# Minibinder mutants against a bacterial glyoxalase/bleomycin resistance protein/dioxygenase

The target was a bacterial glyoxalase/bleomycin resistance protein/dioxygenase, or possibly one domain of it.

Target sequence: MSVTTTTHLNFQGDARAALDYYQSVFGGRIAAITYKDMGTVQNENEADWVVWGEVAGDNGFHVMAYDVPSQLPWDQGSNPFFVSVRGDDTDEIGALWQKLAEGSTVVRPLEPSQWAPLYGMLTDRFGVTWVLDVAAPYNG

Starting binder sequence: SMSKSEQAFELLKALIKRAKKMKKEGKRPEIAEKILPHLRFVFAYYSPYFTKEEVEELARLLQ

The predicted pose of the binder on its target:
Amino acid sequence: MSVTTTTHLNFQGDARAALDYYQSVFGGRIAAITYKDMGTVQNENEADWVVWGEVAGDNGFHVMAYDVPSQLPWDQGSNPFFVSVRGDDTDEIGALWQKLAEGSTVVRPLEPSQWAPLYGMLTDRFGVTWVLDVAAPYNG
Amino acid sequence: SMSKSEQAFELLKALIKRAKKMKKEGKRPEIAEKILPHLRFVFAYYSPYFTKEEVEELARLLQ
């Protein structure tokens, strides 16, 4: 038996910029459709806001995002969740971290910890908090 | 002018109708498969923001 999970990030104007940024970091395919594309613009300031979009890559990275229109309440929250990016390759995780850290607030620098060969935490410029780490050997 | 709630209702209704039209016409098929499920999430979360009559109409459109 199996299930799948997909993160859907809700923004209010930043979804396209966030998706572009995540594609630049993690790679993959990007898709987005705007309120203008749908022919449903109520506020011209929001014409380019995203009704639905995603970044999806062969490396397993996948997020969706959209912009909540201004007529509806939206509150991102301060720390409702983390997004964990875990790999088994220190060079790969280090490279992803360097890209993701640009313009971000580092909460815990990427470095060896007592529980992982590499572990780091940051909040990006769109308000999403990421944990990047390399898993310890399973039998350990 | 319309209230924010009325504007949100009209916007969501228009999005649903457009998404159904895209799917029927075969436009952007990979995206079209994702839009209606997404709009059901939006409806599910925001339904308390709408009147009973509006909720019933949106639910029917999302079938």

All structures and mutation effects described here were computed, and none was measured in an experiment.

## R18H/Y46I

In the starting design, the first baseline, binder R18 on helix 1 lay against target M38. Y46 on helix 2 contacted target V68, L72 and P73 and hydrogen-bonded to the P73 backbone. With R18H/Y46I, predicted affinity fell sharply. The mutant could not be placed reliably on the target. Isoleucine lacks tyrosine's reach and hydroxyl, a plausible cost, but the two mutations were not separated.

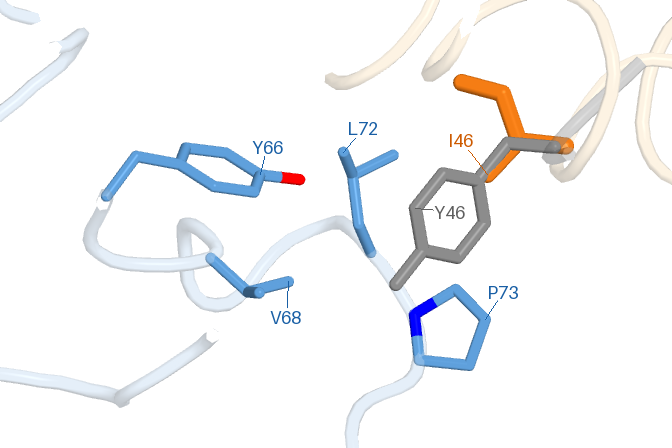
Y46I with target Y66, V68, L72 and P73, showing the old side chain in gray, the new one in orange and target residues in blue. Each close-up shows one of several predicted models, with close polar atoms joined by dashes; the text follows the consensus of the predictions, so the two can differ.

## A8T/A19L

This mutant enlarged two alanines on helix 1: A8, which rested on target L72, and A19, which grazed target M38. Computed binding went down. Both new residues kept those contacts, but others shifted. Binder L15 lost target Y35, M22 lost target I33, and I35 exchanged target M38 for W52. The added bulk may have altered how the helices sat.

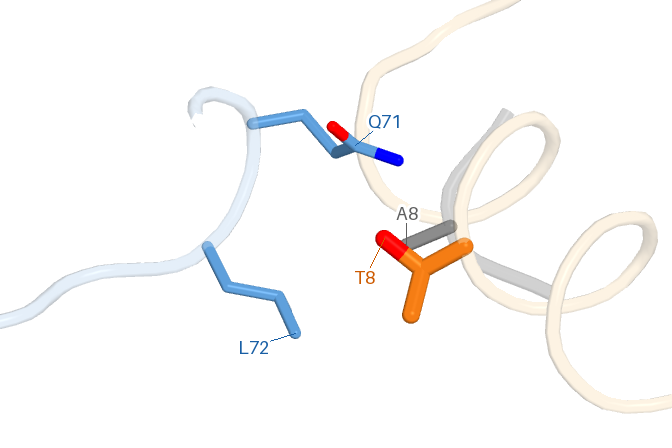
A8T beside target Q71 and L72.

## R18K/E30K

Lysines replaced binder R18, which leaned on target M38, and E30, a helix 2 residue with no lasting target contact. The mutant was expected to be a much weaker binder. Its position on the target was uncertain, so contacts offered no explanation. R18K preserved a positive charge, while E30K reversed a negative one and was the more drastic change chemically.

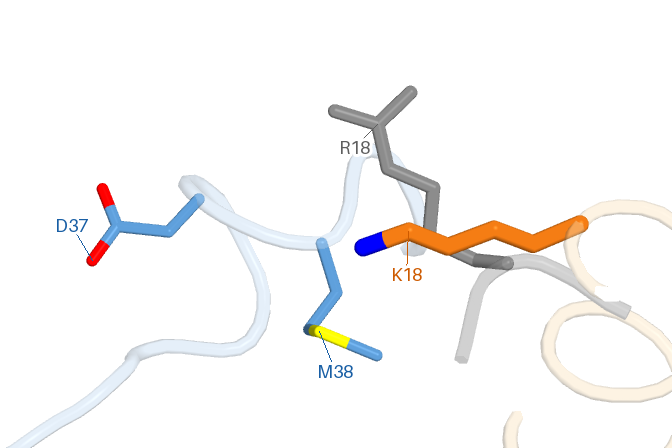
R18K near target D37 and M38, with the mutant superimposed on the baseline's pose.

## L11F/K34H

Binder L11 on helix 1 sat among target Y35, T40, Q42 and P69, while K34 on helix 2 lay against target W52 and formed a salt bridge with target E54. L11F/K34H lowered predicted affinity. F11 kept the leucine's partners, and H34 stayed on W52 but lost the salt bridge. Histidine is shorter than lysine and mostly neutral, so the missing charge pair was a likely cost, though the larger F11 may also have disturbed nearby packing.

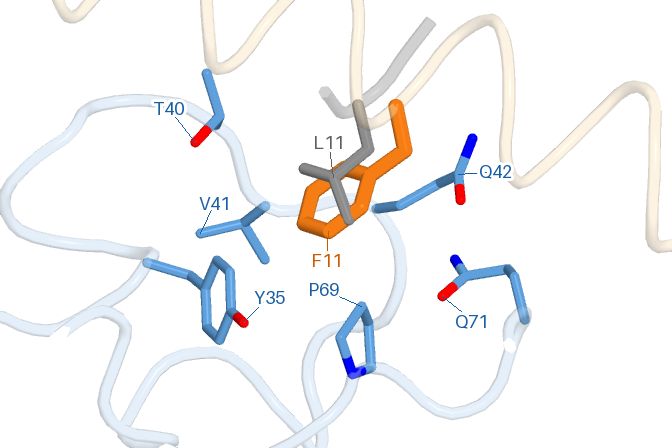
L11F among target Y35, T40, V41, Q42, P69 and Q71.

## L15Y/E30R

On helix 1, L15 nestled against target Y35, M38, T40 and V51. It became tyrosine, and binder E30, which had no steady partner, became arginine. Computed binding went down, and no dependable arrangement of the complex emerged. Tyrosine may have been too large for the leucine's site, although this mutant also reversed the charge at binder position 30 again.

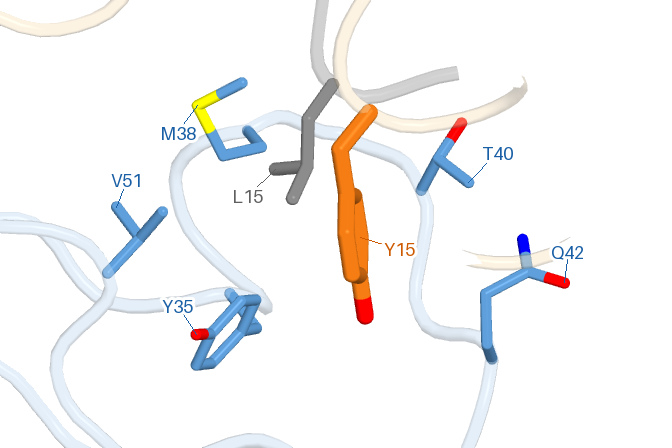
L15Y with target Y35, M38, T40, Q42 and V51.

## L11N/F50Q

Polar amides replaced binder L11, which contacted target Y35, T40, Q42 and P69, and the loop residue F50, which brushed target L72. Predicted affinity fell steeply. The bound position was too doubtful to assign contacts. Asparagine was probably a poor substitute for a well-packed leucine, and removing F50 could also have affected the binder's own fold.

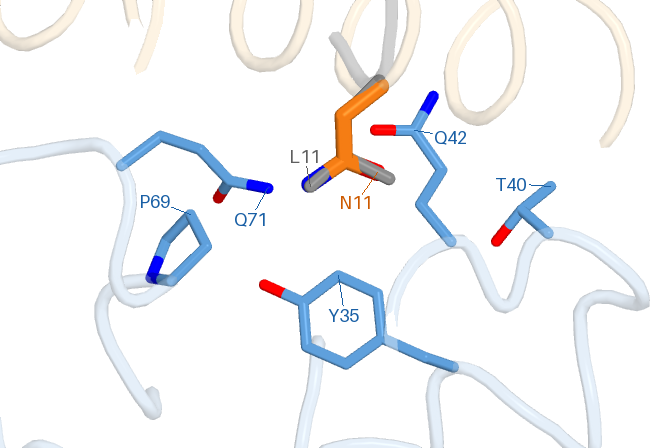
L11N amid target Y35, T40, Q42, P69 and Q71.

## A8I/E10K

Both mutations lay on helix 1, where A8 touched target L72 and E10 only skimmed target Q42. A8I/E10K was expected to be a weaker binder. It had no reliable placement on the target. A branched isoleucine might have crowded L72, but its effect could not be told apart from that of the charge reversal.

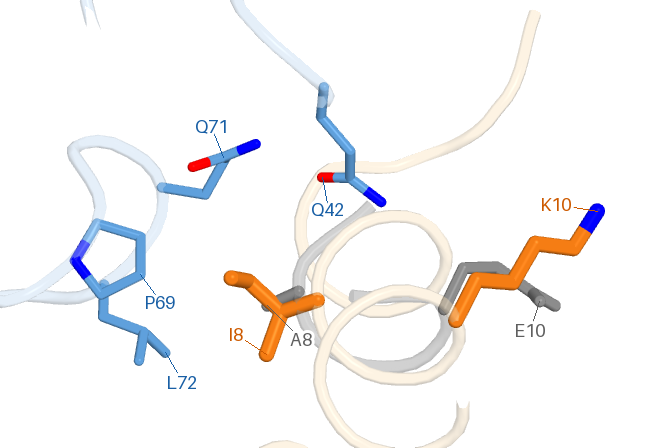
A8I/E10K facing target Q42, P69, Q71 and L72.

## L11T/Y46F

This mutant shortened binder L11, the partner of target Y35, T40, Q42 and P69, and removed the hydroxyl from Y46, which bonded to the target P73 backbone. Predicted affinity fell. T11 kept Y35 and hydrogen-bonded to Q42 but no longer packed against T40 or P69. F46 still met target V68, L72 and P73, without the hydrogen bond, and binder Y49 lost its bond to the target Q71 backbone. Thinner packing and the missing backbone bonds could both have contributed.

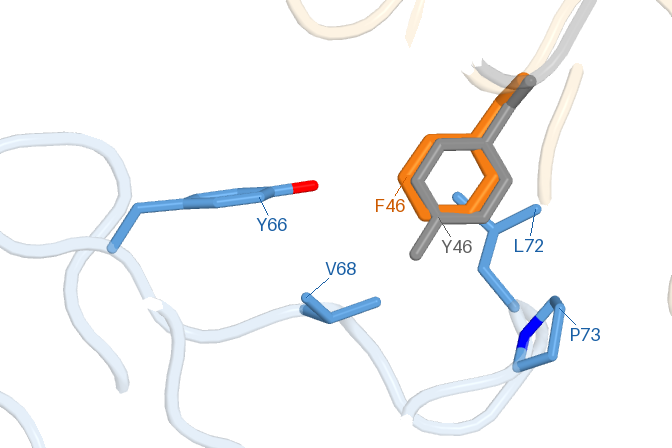
Y46F next to target Y66, V68, L72 and P73.

## R18K/Y45Q

Binder R18, resting on target M38, became lysine, and Y45, a helix 2 residue without a consistent target contact, became glutamine. Computed binding went up, and R18K/Y45Q became the baseline. K18 lightly touched target M38, G39 and T40, Q45 grazed target N10, and binder I35 moved from target I33 and M38 to W52. These contacts did not clearly explain the gain. Since lysine was acceptable here, E30K became the likelier cause of the drop with R18K/E30K.

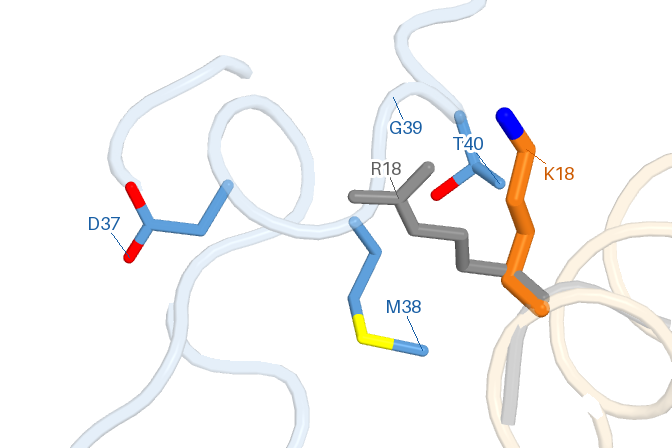
R18K alongside target D37, M38, G39 and T40.

## Q45N/Y46Q

Two neighbors on helix 2 changed together. Q45 had just reached target N10, whereas Y46 covered target V68, L72 and P73 and bonded to the P73 backbone. Predicted affinity fell far below the baseline. N45 had no steady partner, and Q46 gave up all of the tyrosine's contacts for a hydrogen bond to target Y66. That bond apparently could not replace an aromatic ring lying on a nonpolar patch.

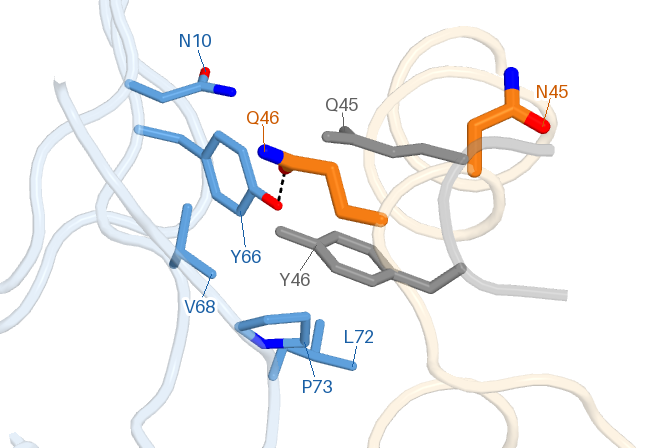
Q45N/Y46Q with target N10, Y66, V68, L72 and P73.

## K4G/K34Y

This mutant removed two binder lysines: K4 on helix 1, which contacted target Q71, and K34, which paired with target E54 and lay on W52. It was expected to bind more weakly. G4 scarcely reached Q71, and Y34 packed against target W52 and M64 without a salt bridge. The extra packing seemed not to make up for the lost charge, though glycine may also have loosened the start of helix 1.

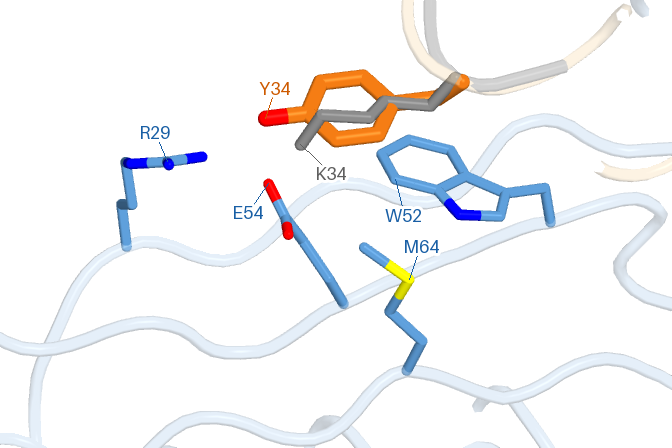
K34Y among target R29, W52, E54 and M64.

## E10V/A59R

Binder E10 made only glancing contact with target Q42, and A59 on helix 3 had no regular target partner. With E10V/A59R, predicted affinity rose, and both mutations joined the baseline. V10 still only grazed Q42 and R59 found no steady partner, so contacts did not account for the improvement. Both mutations made the binder more positive, which might have mattered indirectly.

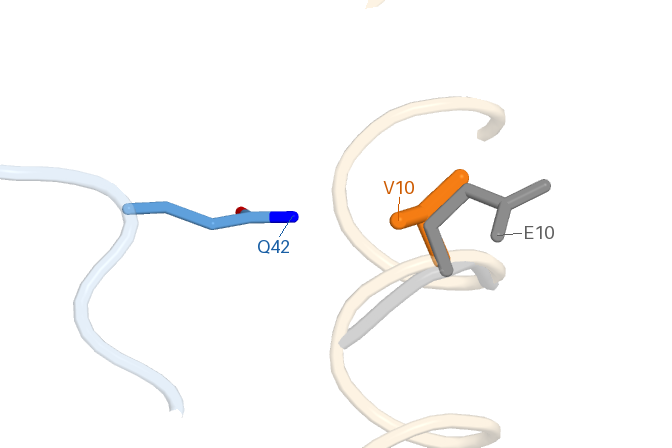
E10V close to target Q42.

## Q7Y/Y46G

On helix 1, Q7 touched target Q71 and hydrogen-bonded through its backbone to target Q42. It became tyrosine, while binder Y46, seated on target V68, L72 and P73, became glycine. Computed binding went down a long way, and the complex could not be modelled with confidence. Glycine removes the whole side chain and favors helices poorly, making Y46G a likely cause, though Q7Y may have added to the loss.

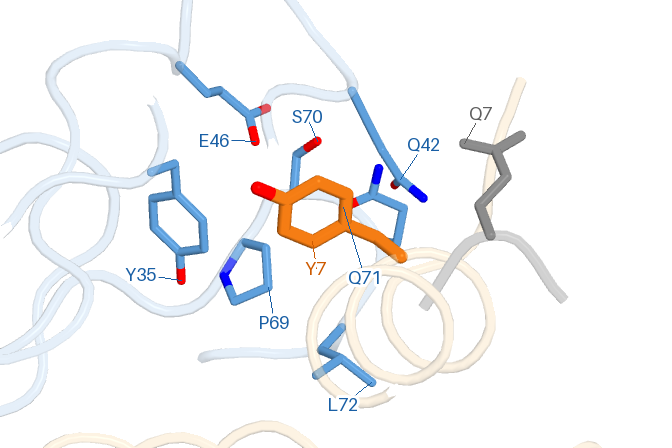
Q7Y overlaid on the baseline's pose, with target Y35, Q42, E46, P69, S70, Q71 and L72.

## F41N/E54Q

In the baseline, F41 on helix 2 lay against target H8, and the binder's own E54 on helix 3 made no persistent target contact. F41N/E54Q was expected to be a stronger binder and was carried forward as the baseline. Neither new residue held a target contact. Binder K18 settled onto target T40, while binder R28 lost a salt bridge with target D37. The H8 contact appeared dispensable, but the source of the gain was unclear.

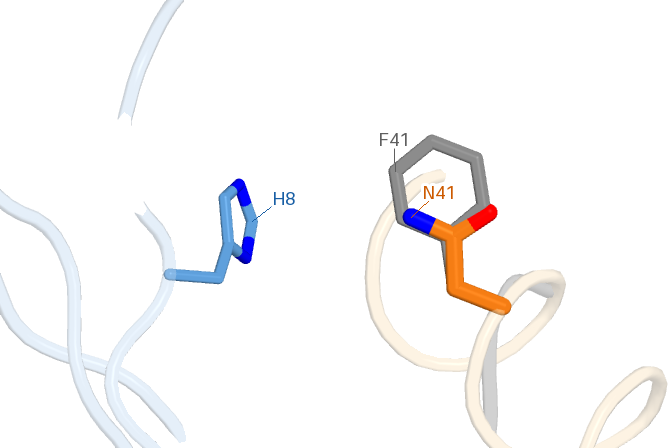
F41N opposite target H8.

## L11M/H38F

Methionine replaced binder L11 in its site among target Y35, T40, Q42 and P69. Phenylalanine replaced H38 on helix 2, which contacted target W52 and Y66 and hydrogen-bonded to the V51 backbone. Predicted affinity fell. M11 lost T40, and F38 touched target H8, V51, W52 and Y66 but could not make the hydrogen bond. Broader nonpolar contact may have been a poor trade for that bond, or methionine may have fitted less well than leucine.

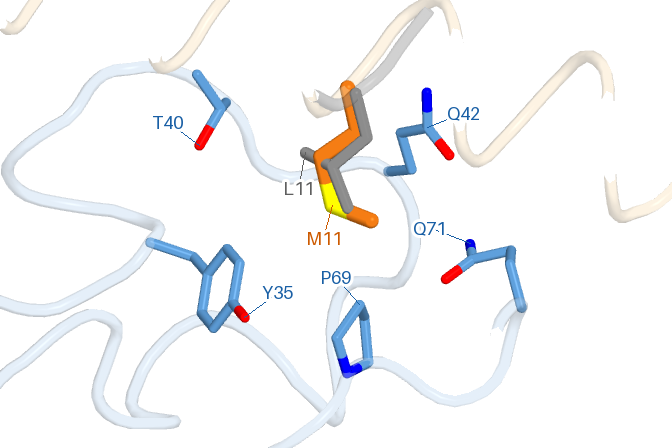
L11M surrounded by target Y35, T40, Q42, P69 and Q71.

## A8K/K34M

Binder A8, next to target L72, became lysine, and K34, the partner of target W52 and E54, became methionine. Computed binding went down sharply. K8 reached target Q71, L72 and P73 and bonded to the Q71 backbone, but binder K4 and Q7 lost their hold on Q71, and Q7 lost its bond to target Q42. M34 met target W52 and M64 with no salt bridge. The long K8 probably displaced its neighbors, compounding the loss of the charge pair.

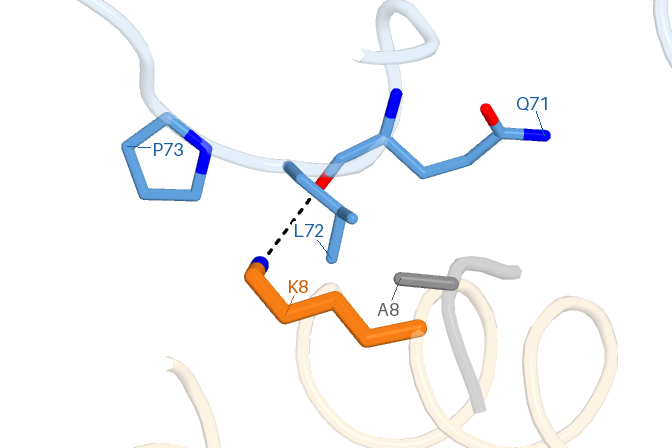
A8K with target Q71, L72 and P73.

## R28M/L62F

The binder's loop residue R28 hydrogen-bonded to the target A32 backbone, while L62 on helix 3 had no stable target contact. R28M/L62F left predicted affinity about unchanged. M28 only brushed target I33, F62 gained no partner, and binder K18 came off target T40. The loop's hydrogen bond therefore seemed to contribute little. The baseline was kept.

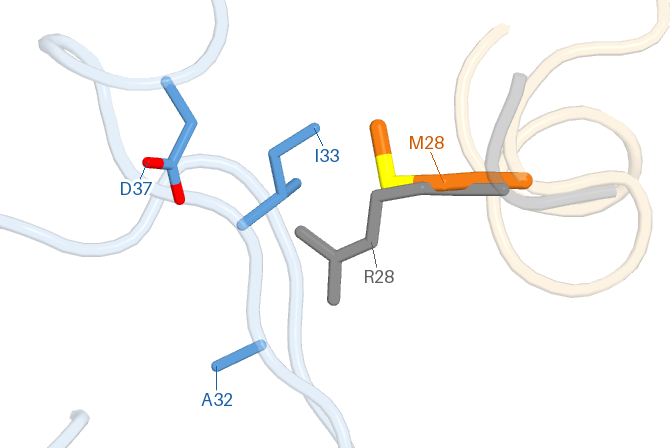
R28M near target A32, I33 and D37.

## A8S/L15M

On helix 1, serine replaced A8 beside target L72, and methionine replaced L15 against target Y35, M38, T40 and V51. The result was expected to be a weaker binder. S8 stayed on L72, while M15 lost M38 and kept the rest. Binder R28 regained its salt bridge with target D37, evidently without offsetting the cost. A hydroxyl beside nonpolar L72 or a looser fit at position 15 could have been responsible.

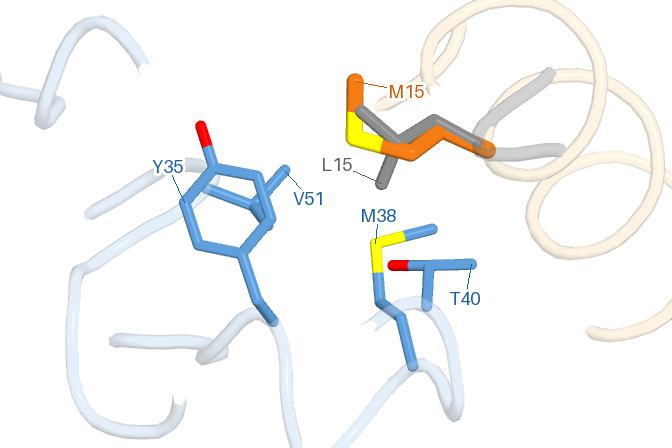
L15M against target Y35, M38, T40 and V51.

## A8S/R28H

This mutant again put serine in place of binder A8, the neighbor of target L72, and swapped R28, bonded to the target A32 backbone, for histidine. Computed binding went down. S8 retained L72, H28 had no lasting contact, and binder K18 lost target T40. R28M/L62F had shed the same interactions at no clear cost, which pointed toward A8S, although it was never tested alone.

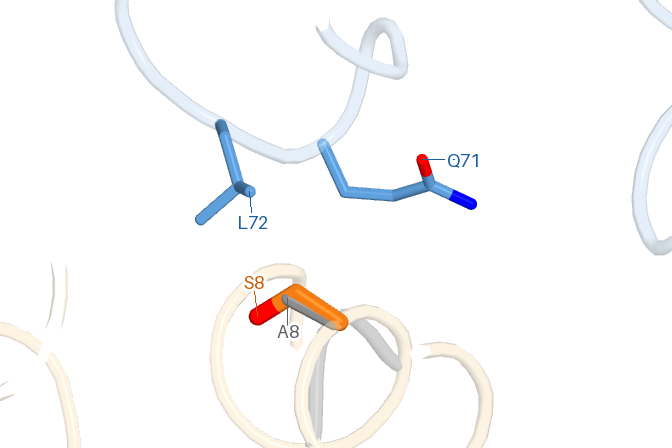
A8S adjacent to target Q71 and L72.

## E10V/R18K/F41N/Y45Q/E54Q/A59R

The best design combined R18K/Y45Q, E10V/A59R and F41N/E54Q. Its predicted affinity was far above that of the starting design, and its interface was modelled with confidence.

Final binder sequence: SMSKSEQAFVLLKALIKKAKKMKKEGKRPEIAEKILPHLRNVFAQYSPYFTKEQVEELRRLLQ

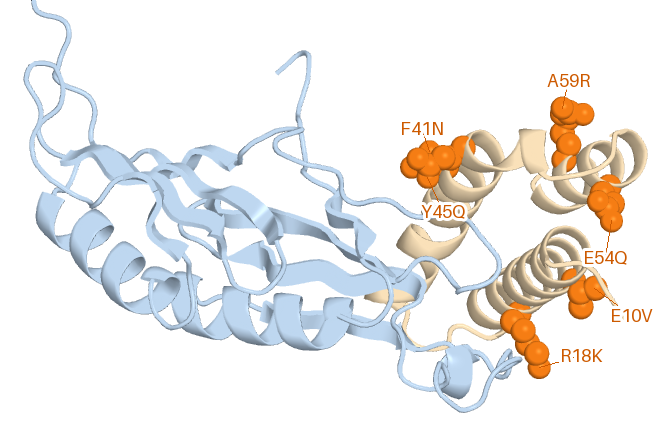
The final complex, with the target in pale blue, the binder in pale orange and side chains that differ from the start as orange spheres.

## What the predictions favored

On helix 1, the predictions favored a small alanine at position 8 against target L72, and leucines at 11 and 15 on the surface around target Y35 and T40. On helix 2, they favored side chains that combined packing with a polar bond: K34 on target W52 and paired with E54, H38 on target W52 and Y66 and bonded to the V51 backbone, and Y46 on target V68, L72 and P73 and bonded to the P73 backbone. Binder M22, I31, I35, V42 and Y49 added packing but were never varied.

The computed gains came from positions at the edge of the interface or outside it, and included replacing the aromatics at binder positions 41 and 45 with polar amides. Because mutations came in pairs, each individual preference remained an inference. Taken together, the predictions argued against bulk or polarity at binder position 8, substitutes for either leucine, a positive charge at 30, loss of the charge at 34 or the hydrogen bond at 38, and especially removal of the aromatic ring at 46.